Scientist: The target is a gene transfer agent family protein from Hyphomicrobiales.

Target sequence: MTAIKSPVHRAFFGDKDYDFSLAPELIDELERLTGCGVGKLCKRFFAGDFGFREVLNIIRLGLIGGGETPKAAASLVAAYGERRPIMETYPLAVAILETLALGKATNTEEEG

Starting minibinder: SLEEKAARVETRIDFIERLMRFIRRQIREIRESGDDSEPAANRIKSLESNLKFLVRRYKILMRLLERYRRRIAEEQQ

The two are predicted to dock like this:
């Protein structure tokens, strides 16, 4: 276990409940994959501006941070995320980013 | 302006309502299909998990909109 735990979102995804968390190294990877700083990414996602692969990468990396191996996380996303309508998977991605940004559910929609 | 902030919140609420309607429709279609398999049950659980998050966010946005509308009414006095 690392010295400090990142905030965790727990949700049913595919076949059971999973923990989703974005530790610092996973945030670095997310920024590389999206080409977008995580603060800007959160702002975009909270406003409904998202990409198909961005949604899936957030979920996959969240699973890794929640304790799944990279191979298991990729398999789960392939099985339960990749072929679903994006409006079905997008809310989960938002929840993961909200937890990262604020540590818990708050009024994240306030302009400012 | 407060009116512009309220309008943006209304737009976000509208988007969330559309997502919730979509998810509720997906759940209904699975239930009406008669498919009692474990994969179908698990899909409903995933949809319900995401719906729960959306309902929470919807309530937060509705409270924010109420605050803006109250402040606008106070400015008109």
């Amino acid at each position: 276990m690392t010295a400090i735990k990142s905030p965790v979102h727990r949700a049913f995804f595919g076949d059971k409940d999973y923990d989703f968390s974005l530790a610092p190294e996973l945030i670095d990877e997310l920024e590389r994959l999206t080409g977008c700083g995580v603060g800007k990414l959160c702002k975009r996602f909270f406003a409904g501006d998202f990409g198909f692969r961005e949604v899936l990468n957030i979920i996959r990396l969240g699973l890794i941070g929640g304790g799944e191996t990279p191979k298991a996380a990729a398999s789960l996303v392939a099985a339960y995320g990749e072929r679903r309508p994006i409006m079905e998977t997008y809310p989960l991605a938002v929840a993961i980013l909200e937890t990262l940004a604020l540590g818990k559910a708050t009024n994240t929609e306030e302009e400012g | 302006s407060l009116e512009e902030k309220a309008a943006r919140v209304e737009t976000r609420i509208d988007f969330i309502e559309r997502l919730m309607r979509f998810i509720r429709r997906q759940i209904r279609e699975i239930r009406e299909s008669g498919d009692d398999s474990e994969p179908a049950a698990n899909r409903i659980k995933s949809l319900e998990s995401n719906l729960k998050f959306l309902v929470r966010r919807y309530k937060i946005l509705m409270r924010l909109l109420e605050r803006y509308r109250r402040r606008i009414a106070e400015e008109q006095q």

All structures and binding outcomes here are computer predictions, not laboratory measurements.

The first mutant is p.Glu48Gln, in the binder's second helix, where Glu48 has no lasting contact with the target. What happens?

Colleague: Computed binding holds level. Gln48 also stays clear of the target, so removing this charge seems to matter little. The starting design remains the incumbent.

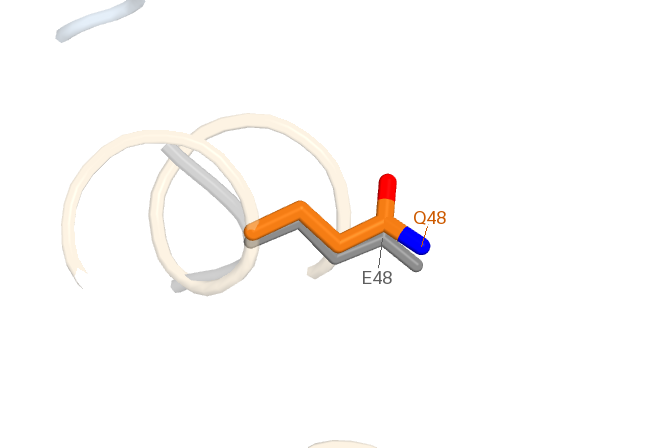
The p.Glu48Gln site, with the old side chain gray and the new one orange; target residues would be blue, but none is near enough to draw. In every panel, a dashed line is a polar contact in that particular model; the text counts only contacts that most of the models share.

Scientist: What about p.Phe15His, p.Arg43Glu and p.Lys45Phe together? Phe15, in the first helix, rests against target Gly48 and Tyr90. In the second, Arg43 lies beside target Arg84 and forms a salt bridge with Glu88, while Lys45 touches target Phe12.

Colleague: Computed binding goes down sharply. His15 hydrogen-bonds to target Tyr90 and Phe45 still meets Phe12, but Glu43 trades its charge partners, pairing with Arg84 while facing the negative Glu88. The binder shifts, loosening contacts at its Phe22 and Leu54. No single substitution can be blamed from this mutant.

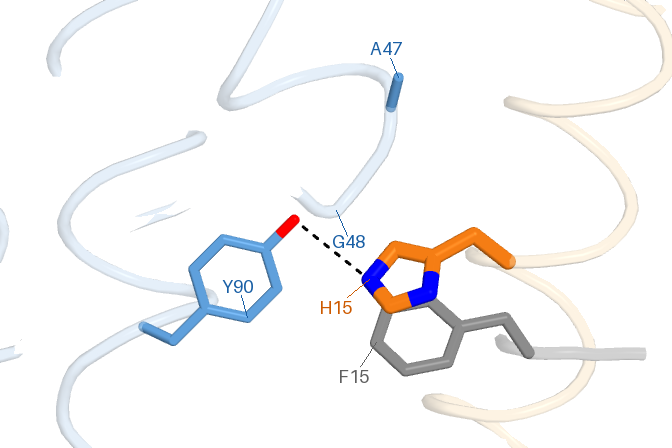
The p.Phe15His substitution with target Ala47, Gly48 and Tyr90.

Scientist: And p.Arg43Gln, p.Leu47Ser and p.Phe53Val? Arg43 pairs with target Glu88, Leu47 leans on that same glutamate, and Phe53 covers target Val94, Ala95 and Glu98.

Colleague: There is a large drop in computed binding. The binder has no reliable placement, so new contacts cannot be read. Shrinking two hydrophobic side chains while removing a salt bridge may take away too much support.

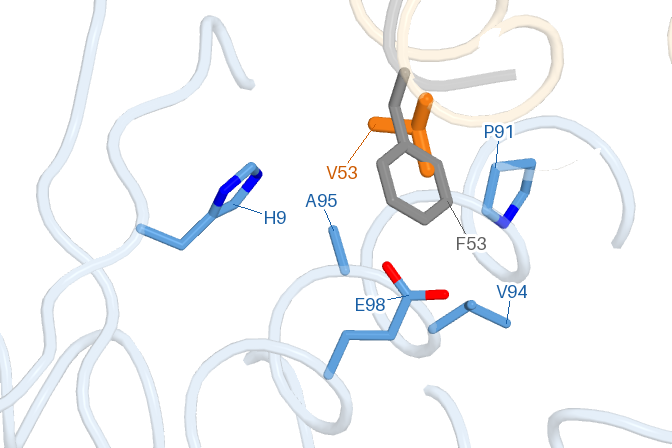
The p.Phe53Val substitution with target His9, Pro91, Val94, Ala95 and Glu98.

Scientist: Gln26, in the binder's first helix, has no regular target partner. How does p.Gln26Arg fare?

Colleague: Computed binding is essentially unchanged, and the incumbent stays. Arg26 forms a salt bridge with target Glu88, while binder Phe22 loses touch with target Pro85. The gain and loss may offset each other.

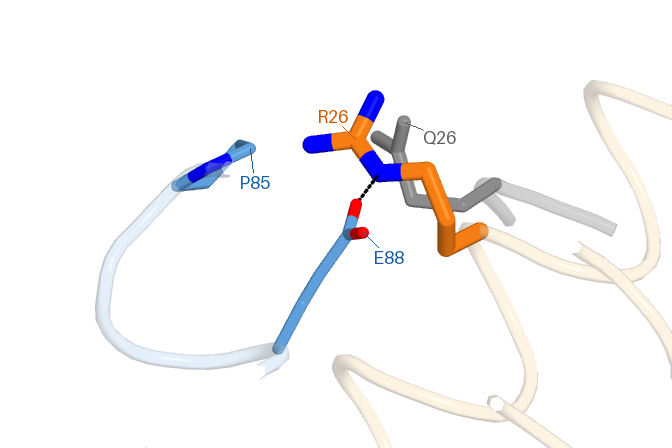
The p.Gln26Arg substitution with target Pro85 and Glu88.

Scientist: Suppose p.Gln26Arg comes with p.Glu38Leu and p.Ile60Ala. Neither Gln26 nor Glu38 engages the target, and Ile60 only grazes target Asn107.

Colleague: Computed binding goes up, and this mutant becomes the incumbent with all three substitutions. Arg26 again pairs with target Glu88, while Leu38 and Ala60 make no lasting contact. Since Arg26 alone was neutral, one or both of the others seem to be needed, but the contacts don't show why.

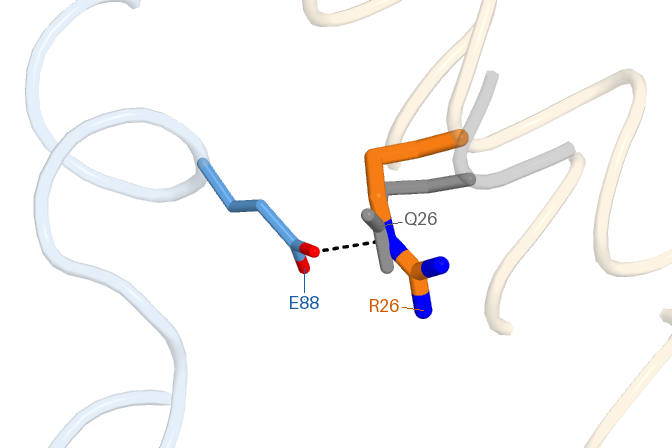
The p.Gln26Arg substitution with target Glu88.

Scientist: Asp36 sits in a binder loop, without a target partner. What does p.Asp36Thr do?

Colleague: It leaves computed binding about where it was. Thr36 has no partner either, which probably explains the indifference. The incumbent keeps Asp36.

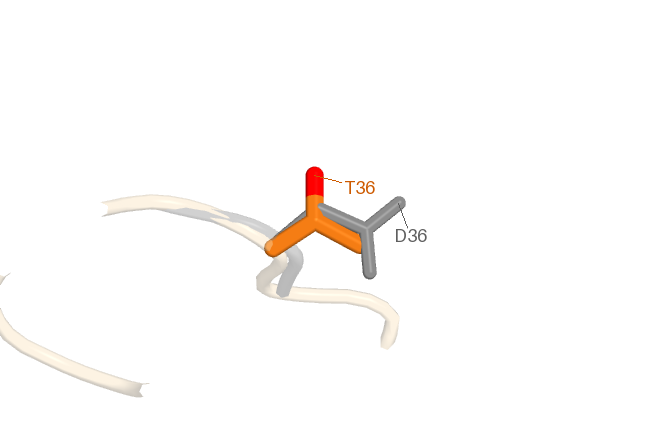
The p.Asp36Thr site, with no target residue close enough to show.

Scientist: Next is p.Leu54Ala. Leu54, in the second helix, sits against target Pro91.

Colleague: Computed binding goes down. Ala54 no longer reaches the proline, and binder Leu19 loses its contact with target Met87. The leucine's bulk probably fills a hydrophobic space and helps seat the neighboring helix.

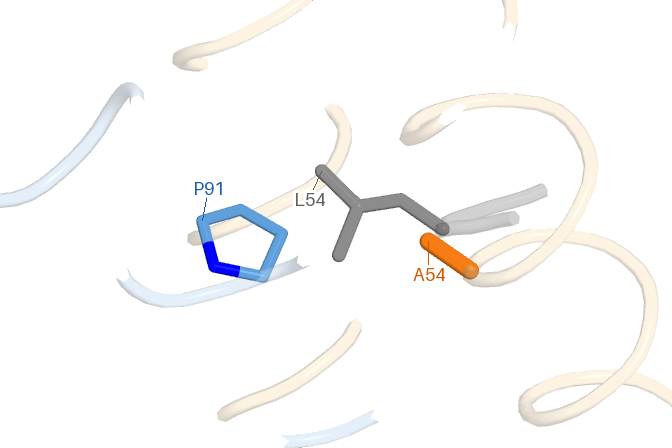
The p.Leu54Ala substitution with target Pro91.

Scientist: What about p.Arg43Glu by itself? Arg43 is attracted to target Glu88 but lies close to the positive Arg84.

Colleague: Down goes computed binding, and by a lot. Glu43 makes a salt bridge with target Arg84 but puts a negative charge beside Glu88. That repulsion appears costlier than the original one, and it may have contributed to the earlier drop with Glu43.

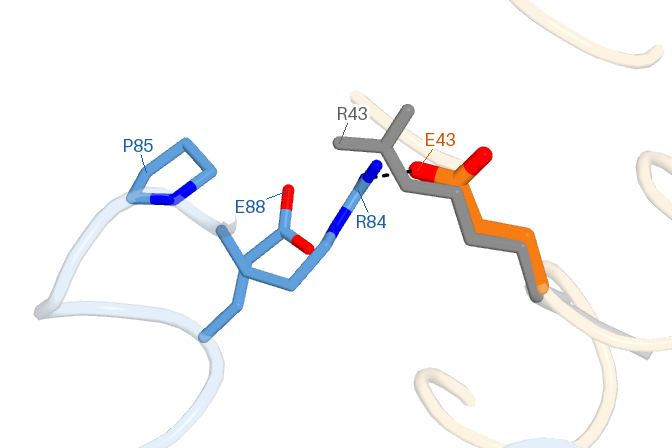
The p.Arg43Glu substitution with target Arg84, Pro85 and Glu88.

Scientist: And p.Arg43His, replacing the same arginine between target Arg84 and Glu88?

Colleague: With histidine, computed binding goes up, giving a new incumbent. His43 hydrogen-bonds to both target residues and lies against Arg84. Histidine is mostly uncharged and can both donate and accept hydrogen bonds, so it probably suits a spot where either charge meets a repelling neighbor.

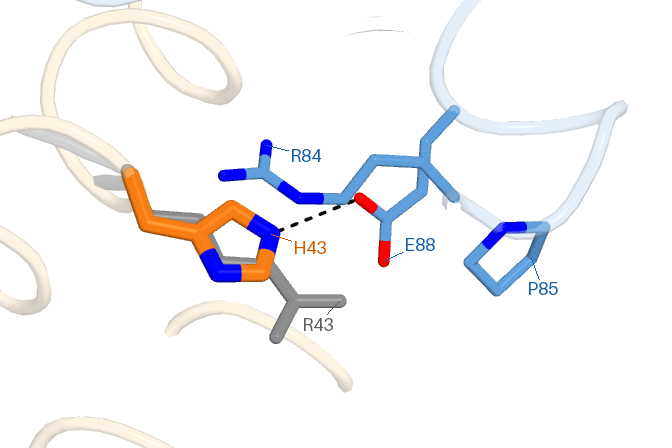
The p.Arg43His substitution with target Arg84, Pro85 and Glu88.

Scientist: Now take p.Lys45Met, p.Ala60Thr and p.Tyr68Arg, all in the second helix. Lys45 lies on target Phe12, Ala60 just brushes target Thr108, and Tyr68 has no target partner.

Colleague: Computed binding goes down steeply. None of the new side chains holds a contact, the binder moves, and its Arg12 loses a salt bridge to target Glu111. Losing the contact with Phe12 may matter, though the three effects can't be separated.

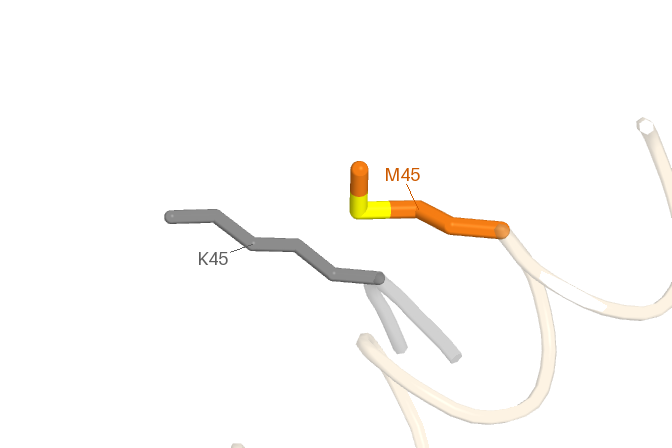
The p.Lys45Met site, with the old binder overlaid on the new pose and no target residue near enough to draw.

Scientist: How about p.Ser46His, p.Leu54Ile and p.Tyr68Glu? Ser46 hydrogen-bonds to the backbone of target Gly14, Leu54 touches target Pro91, and Tyr68 is off the interface.

Colleague: This mutant takes computed binding down. His46 gives up Gly14 for target Phe13 and the Glu88 backbone. Ile54 still reaches Pro91, Glu68 stays out of contact, and the binder's Arg12 bridge breaks. A small serine may fit the target's loop better, but that is not tested alone.

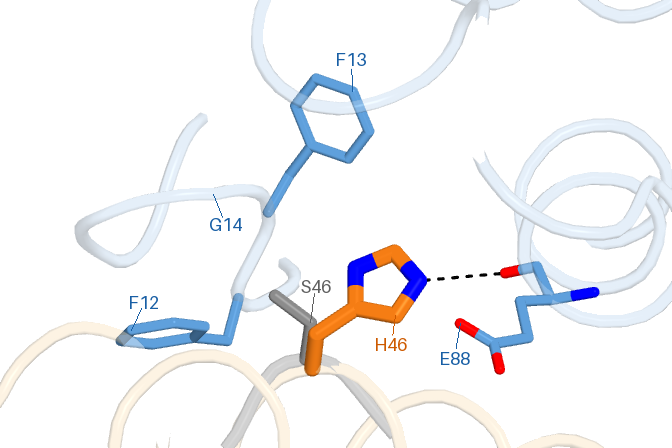
The p.Ser46His substitution with target Phe12, Phe13, Gly14 and Glu88.

Scientist: Consider p.Leu19Tyr, p.Phe22Val and p.His43Trp. Leu19 meets target Met87 and Tyr90, Phe22 meets Met87 and Glu88, and His43 links Arg84 and Glu88.

Colleague: The result is a large fall in computed binding. Tyr19 adds target Pro91 to its contacts, but Val22 no longer reaches Glu88. Trp43 hydrogen-bonds to Glu88 and merely rests against Arg84. Tryptophan's ring nitrogen can only donate, which may be part of the cost.

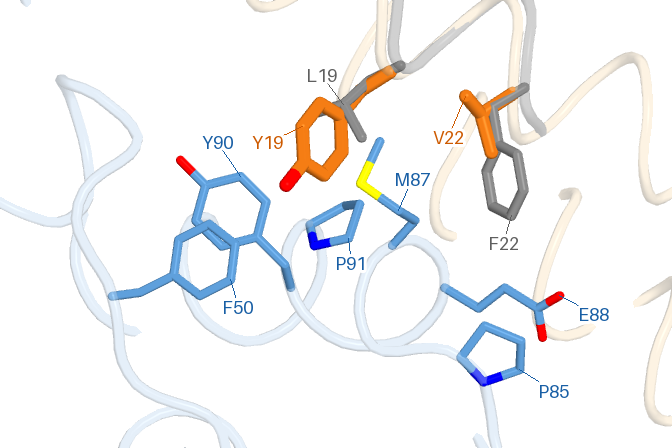
The p.Leu19Tyr and p.Phe22Val substitutions with target Phe50, Pro85, Met87, Glu88, Tyr90 and Pro91.

Scientist: What of p.Phe22Tyr, p.Asn50Pro and p.Arg57Lys? Phe22 touches target Met87 and Glu88. Asn50 hydrogen-bonds to the Glu88 backbone and touches Pro91, while Arg57 lies on target Val94 and pairs with Glu98.

Colleague: Computed binding goes down. Tyr22 keeps only Met87, Pro50 only Pro91, and Lys57 only the Glu98 salt bridge. Binder Arg12 also lets go of target Glu111. Proline is a plausible suspect, since it removes the hydrogen bond and tends to distort a helix.

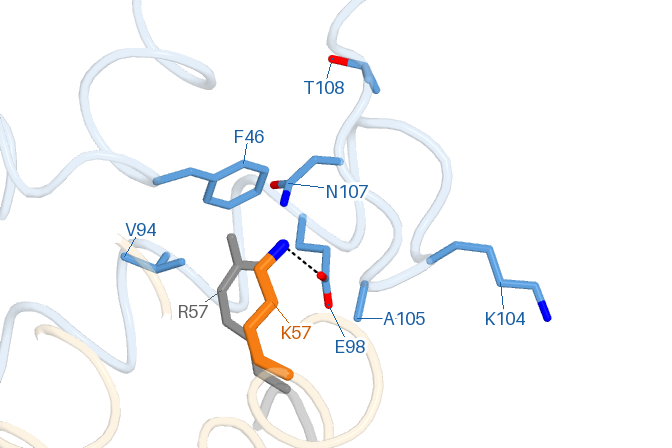
The p.Arg57Lys substitution with nearby target residues, including Phe46, Val94 and Glu98.

Scientist: Arg67, late in the second helix, makes only glancing contact with target Glu110. What follows from p.Arg67Leu?

Colleague: Computed binding hardly moves, so the incumbent stands. Leu67 is out of contact, and binder Arg12 again loses target Glu111. That salt bridge therefore looks dispensable, and is a weak explanation for the earlier drops.

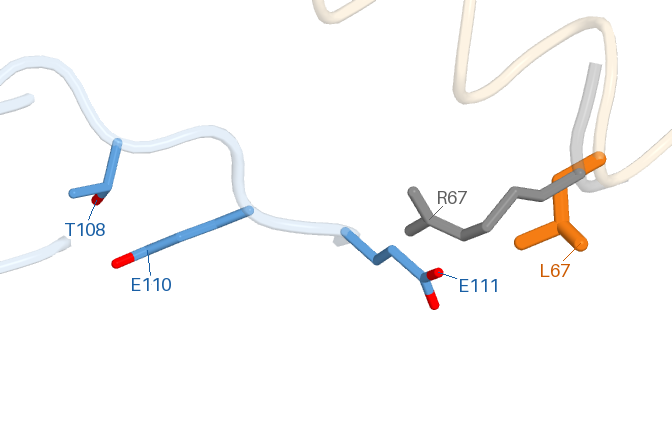
The p.Arg67Leu substitution with target Thr108, Glu110 and Glu111.

Scientist: And p.Arg57Asn, at the arginine that touches target Val94 and pairs with Glu98?

Colleague: There is no real change in computed binding, and Arg57 is retained. Asn57 hydrogen-bonds to Glu98, while the Val94 contact and the binder's Arg12 bridge disappear. A neutral polar partner for Glu98 seems to be enough.

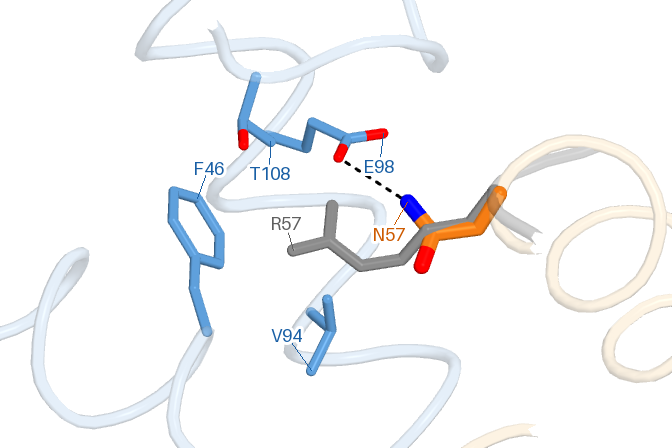
The p.Arg57Asn substitution with target Phe46, Val94, Glu98 and Thr108.

Scientist: Another mutant combines p.Asn42Phe, p.Lys45Trp and p.Tyr68Arg. Asn42 and Lys45 both rest on target Phe12, and Tyr68 has no partner.

Colleague: Computed binding goes far down, with no trustworthy placement of the binder. Two bulky rings may crowd Phe12. However, every mutant that changes Tyr68 also drops, always alongside other substitutions, so its role remains open.

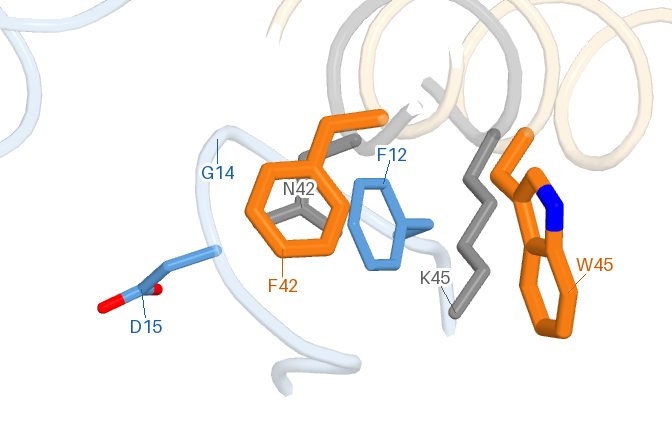
The p.Asn42Phe and p.Lys45Trp substitutions with target Phe12, Gly14 and Asp15.

Scientist: What about p.Arg8Asp, p.His43Trp and p.Asn50Ser? Arg8, in the first helix, skims target Glu111. His43 hydrogen-bonds to target Arg84 and Glu88, and Asn50 contacts the Glu88 backbone and Pro91.

Colleague: Computed binding goes down heavily. Asp8 makes no contact, Trp43 again lacks the hydrogen bond to Arg84, and Ser50 touches Pro91 without bonding to Glu88. Binder Arg12 gains a hydrogen bond to the target's Phe46 backbone, but the thinner network around Glu88 and Arg84 may outweigh it.

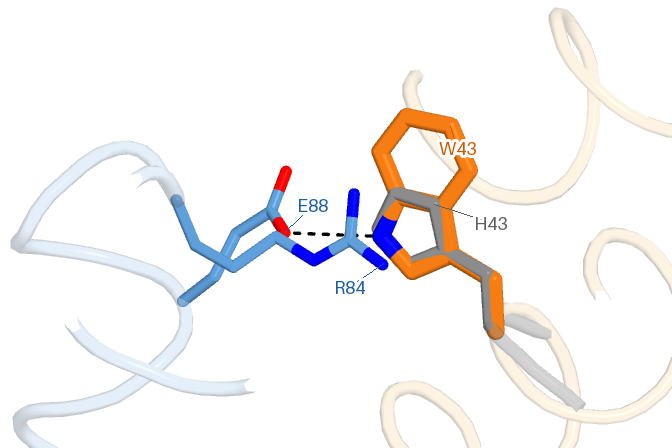
The p.His43Trp substitution with target Arg84 and Glu88.

Scientist: Then there are p.Lys5Ser, p.Ser49Met and p.Arg56Tyr. Lys5 has no target partner, Ser49 touches target Phe12 and hydrogen-bonds to its backbone, and Arg56 lies against target Thr106.

Colleague: They bring computed binding down. Ser5 stays out of contact, Met49 leaves Phe12 for target Ala11, and Tyr56 only brushes target Glu110. The binder's Arg12 bridge is lost too. Methionine has no hydroxyl to bond with the target's strand, which is one possible cause.

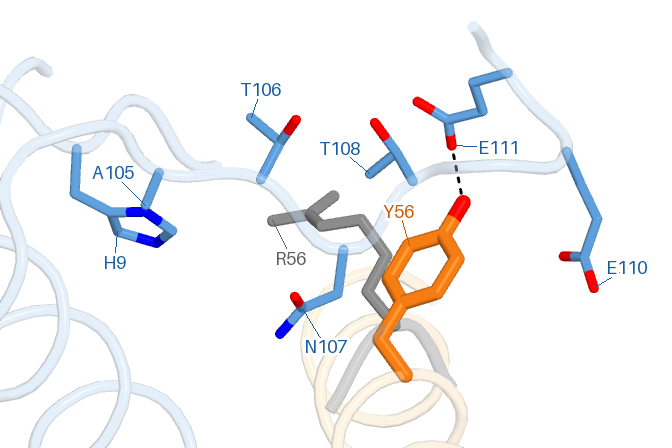
The p.Arg56Tyr substitution with nearby target residues, including Thr106, Thr108 and Glu110.

Scientist: Which design comes out best overall?

Colleague: The incumbent carrying p.Gln26Arg, p.Glu38Leu, p.Arg43His and p.Ile60Ala. Its computed binding is far above the starting design's, and its interface is predicted with confidence.

Final sequence: SLEEKAARVETRIDFIERLMRFIRRRIREIRESGDDSLPAANHIKSLESNLKFLVRRYKALMRLLERYRRRIAEEQQ

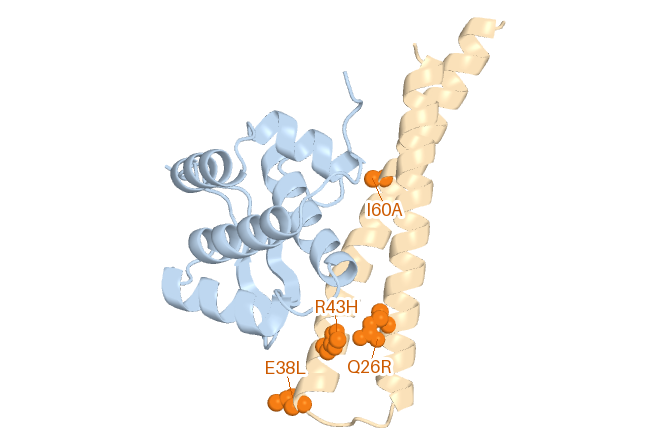
The whole final complex, with the target pale blue, the binder pale orange and the side chains that differ from the start shown as orange spheres.

Scientist: So what does this target want from a binder?

Colleague: The predictions favor hydrophobic cover over its helical face. Binder Phe15, Leu19 and Phe22 gather around target Met87 and Tyr90, Leu54 covers Pro91, and Phe53 covers Val94 and Ala95. Only position 54 is tested alone, and there leucine does better than alanine.

At binder position 43, they favor histidine, a compact, mostly neutral partner for both target Arg84 and Glu88. Binder Arg26, Leu47 and Asn50 also surround Glu88, though the Arg26 salt bridge brings no predicted gain by itself. At position 57, either arginine or asparagine can partner target Glu98.

Along the target's strand and loop at Phe12 to Gly14, the best design keeps small hydrogen-bonding serines at 46 and 49, with Asn42 and Lys45 against Phe12. Binder positions 36, 48 and 67 tolerate the substitutions tried.

The clearest things to avoid are glutamate at 43 and alanine at 54. With less certainty, because they appear only in combinations, the predictions also disfavor tryptophan at 43, bulky side chains near target Phe12, and giving up the backbone hydrogen bonds made by binder Ser46, Ser49 and Asn50.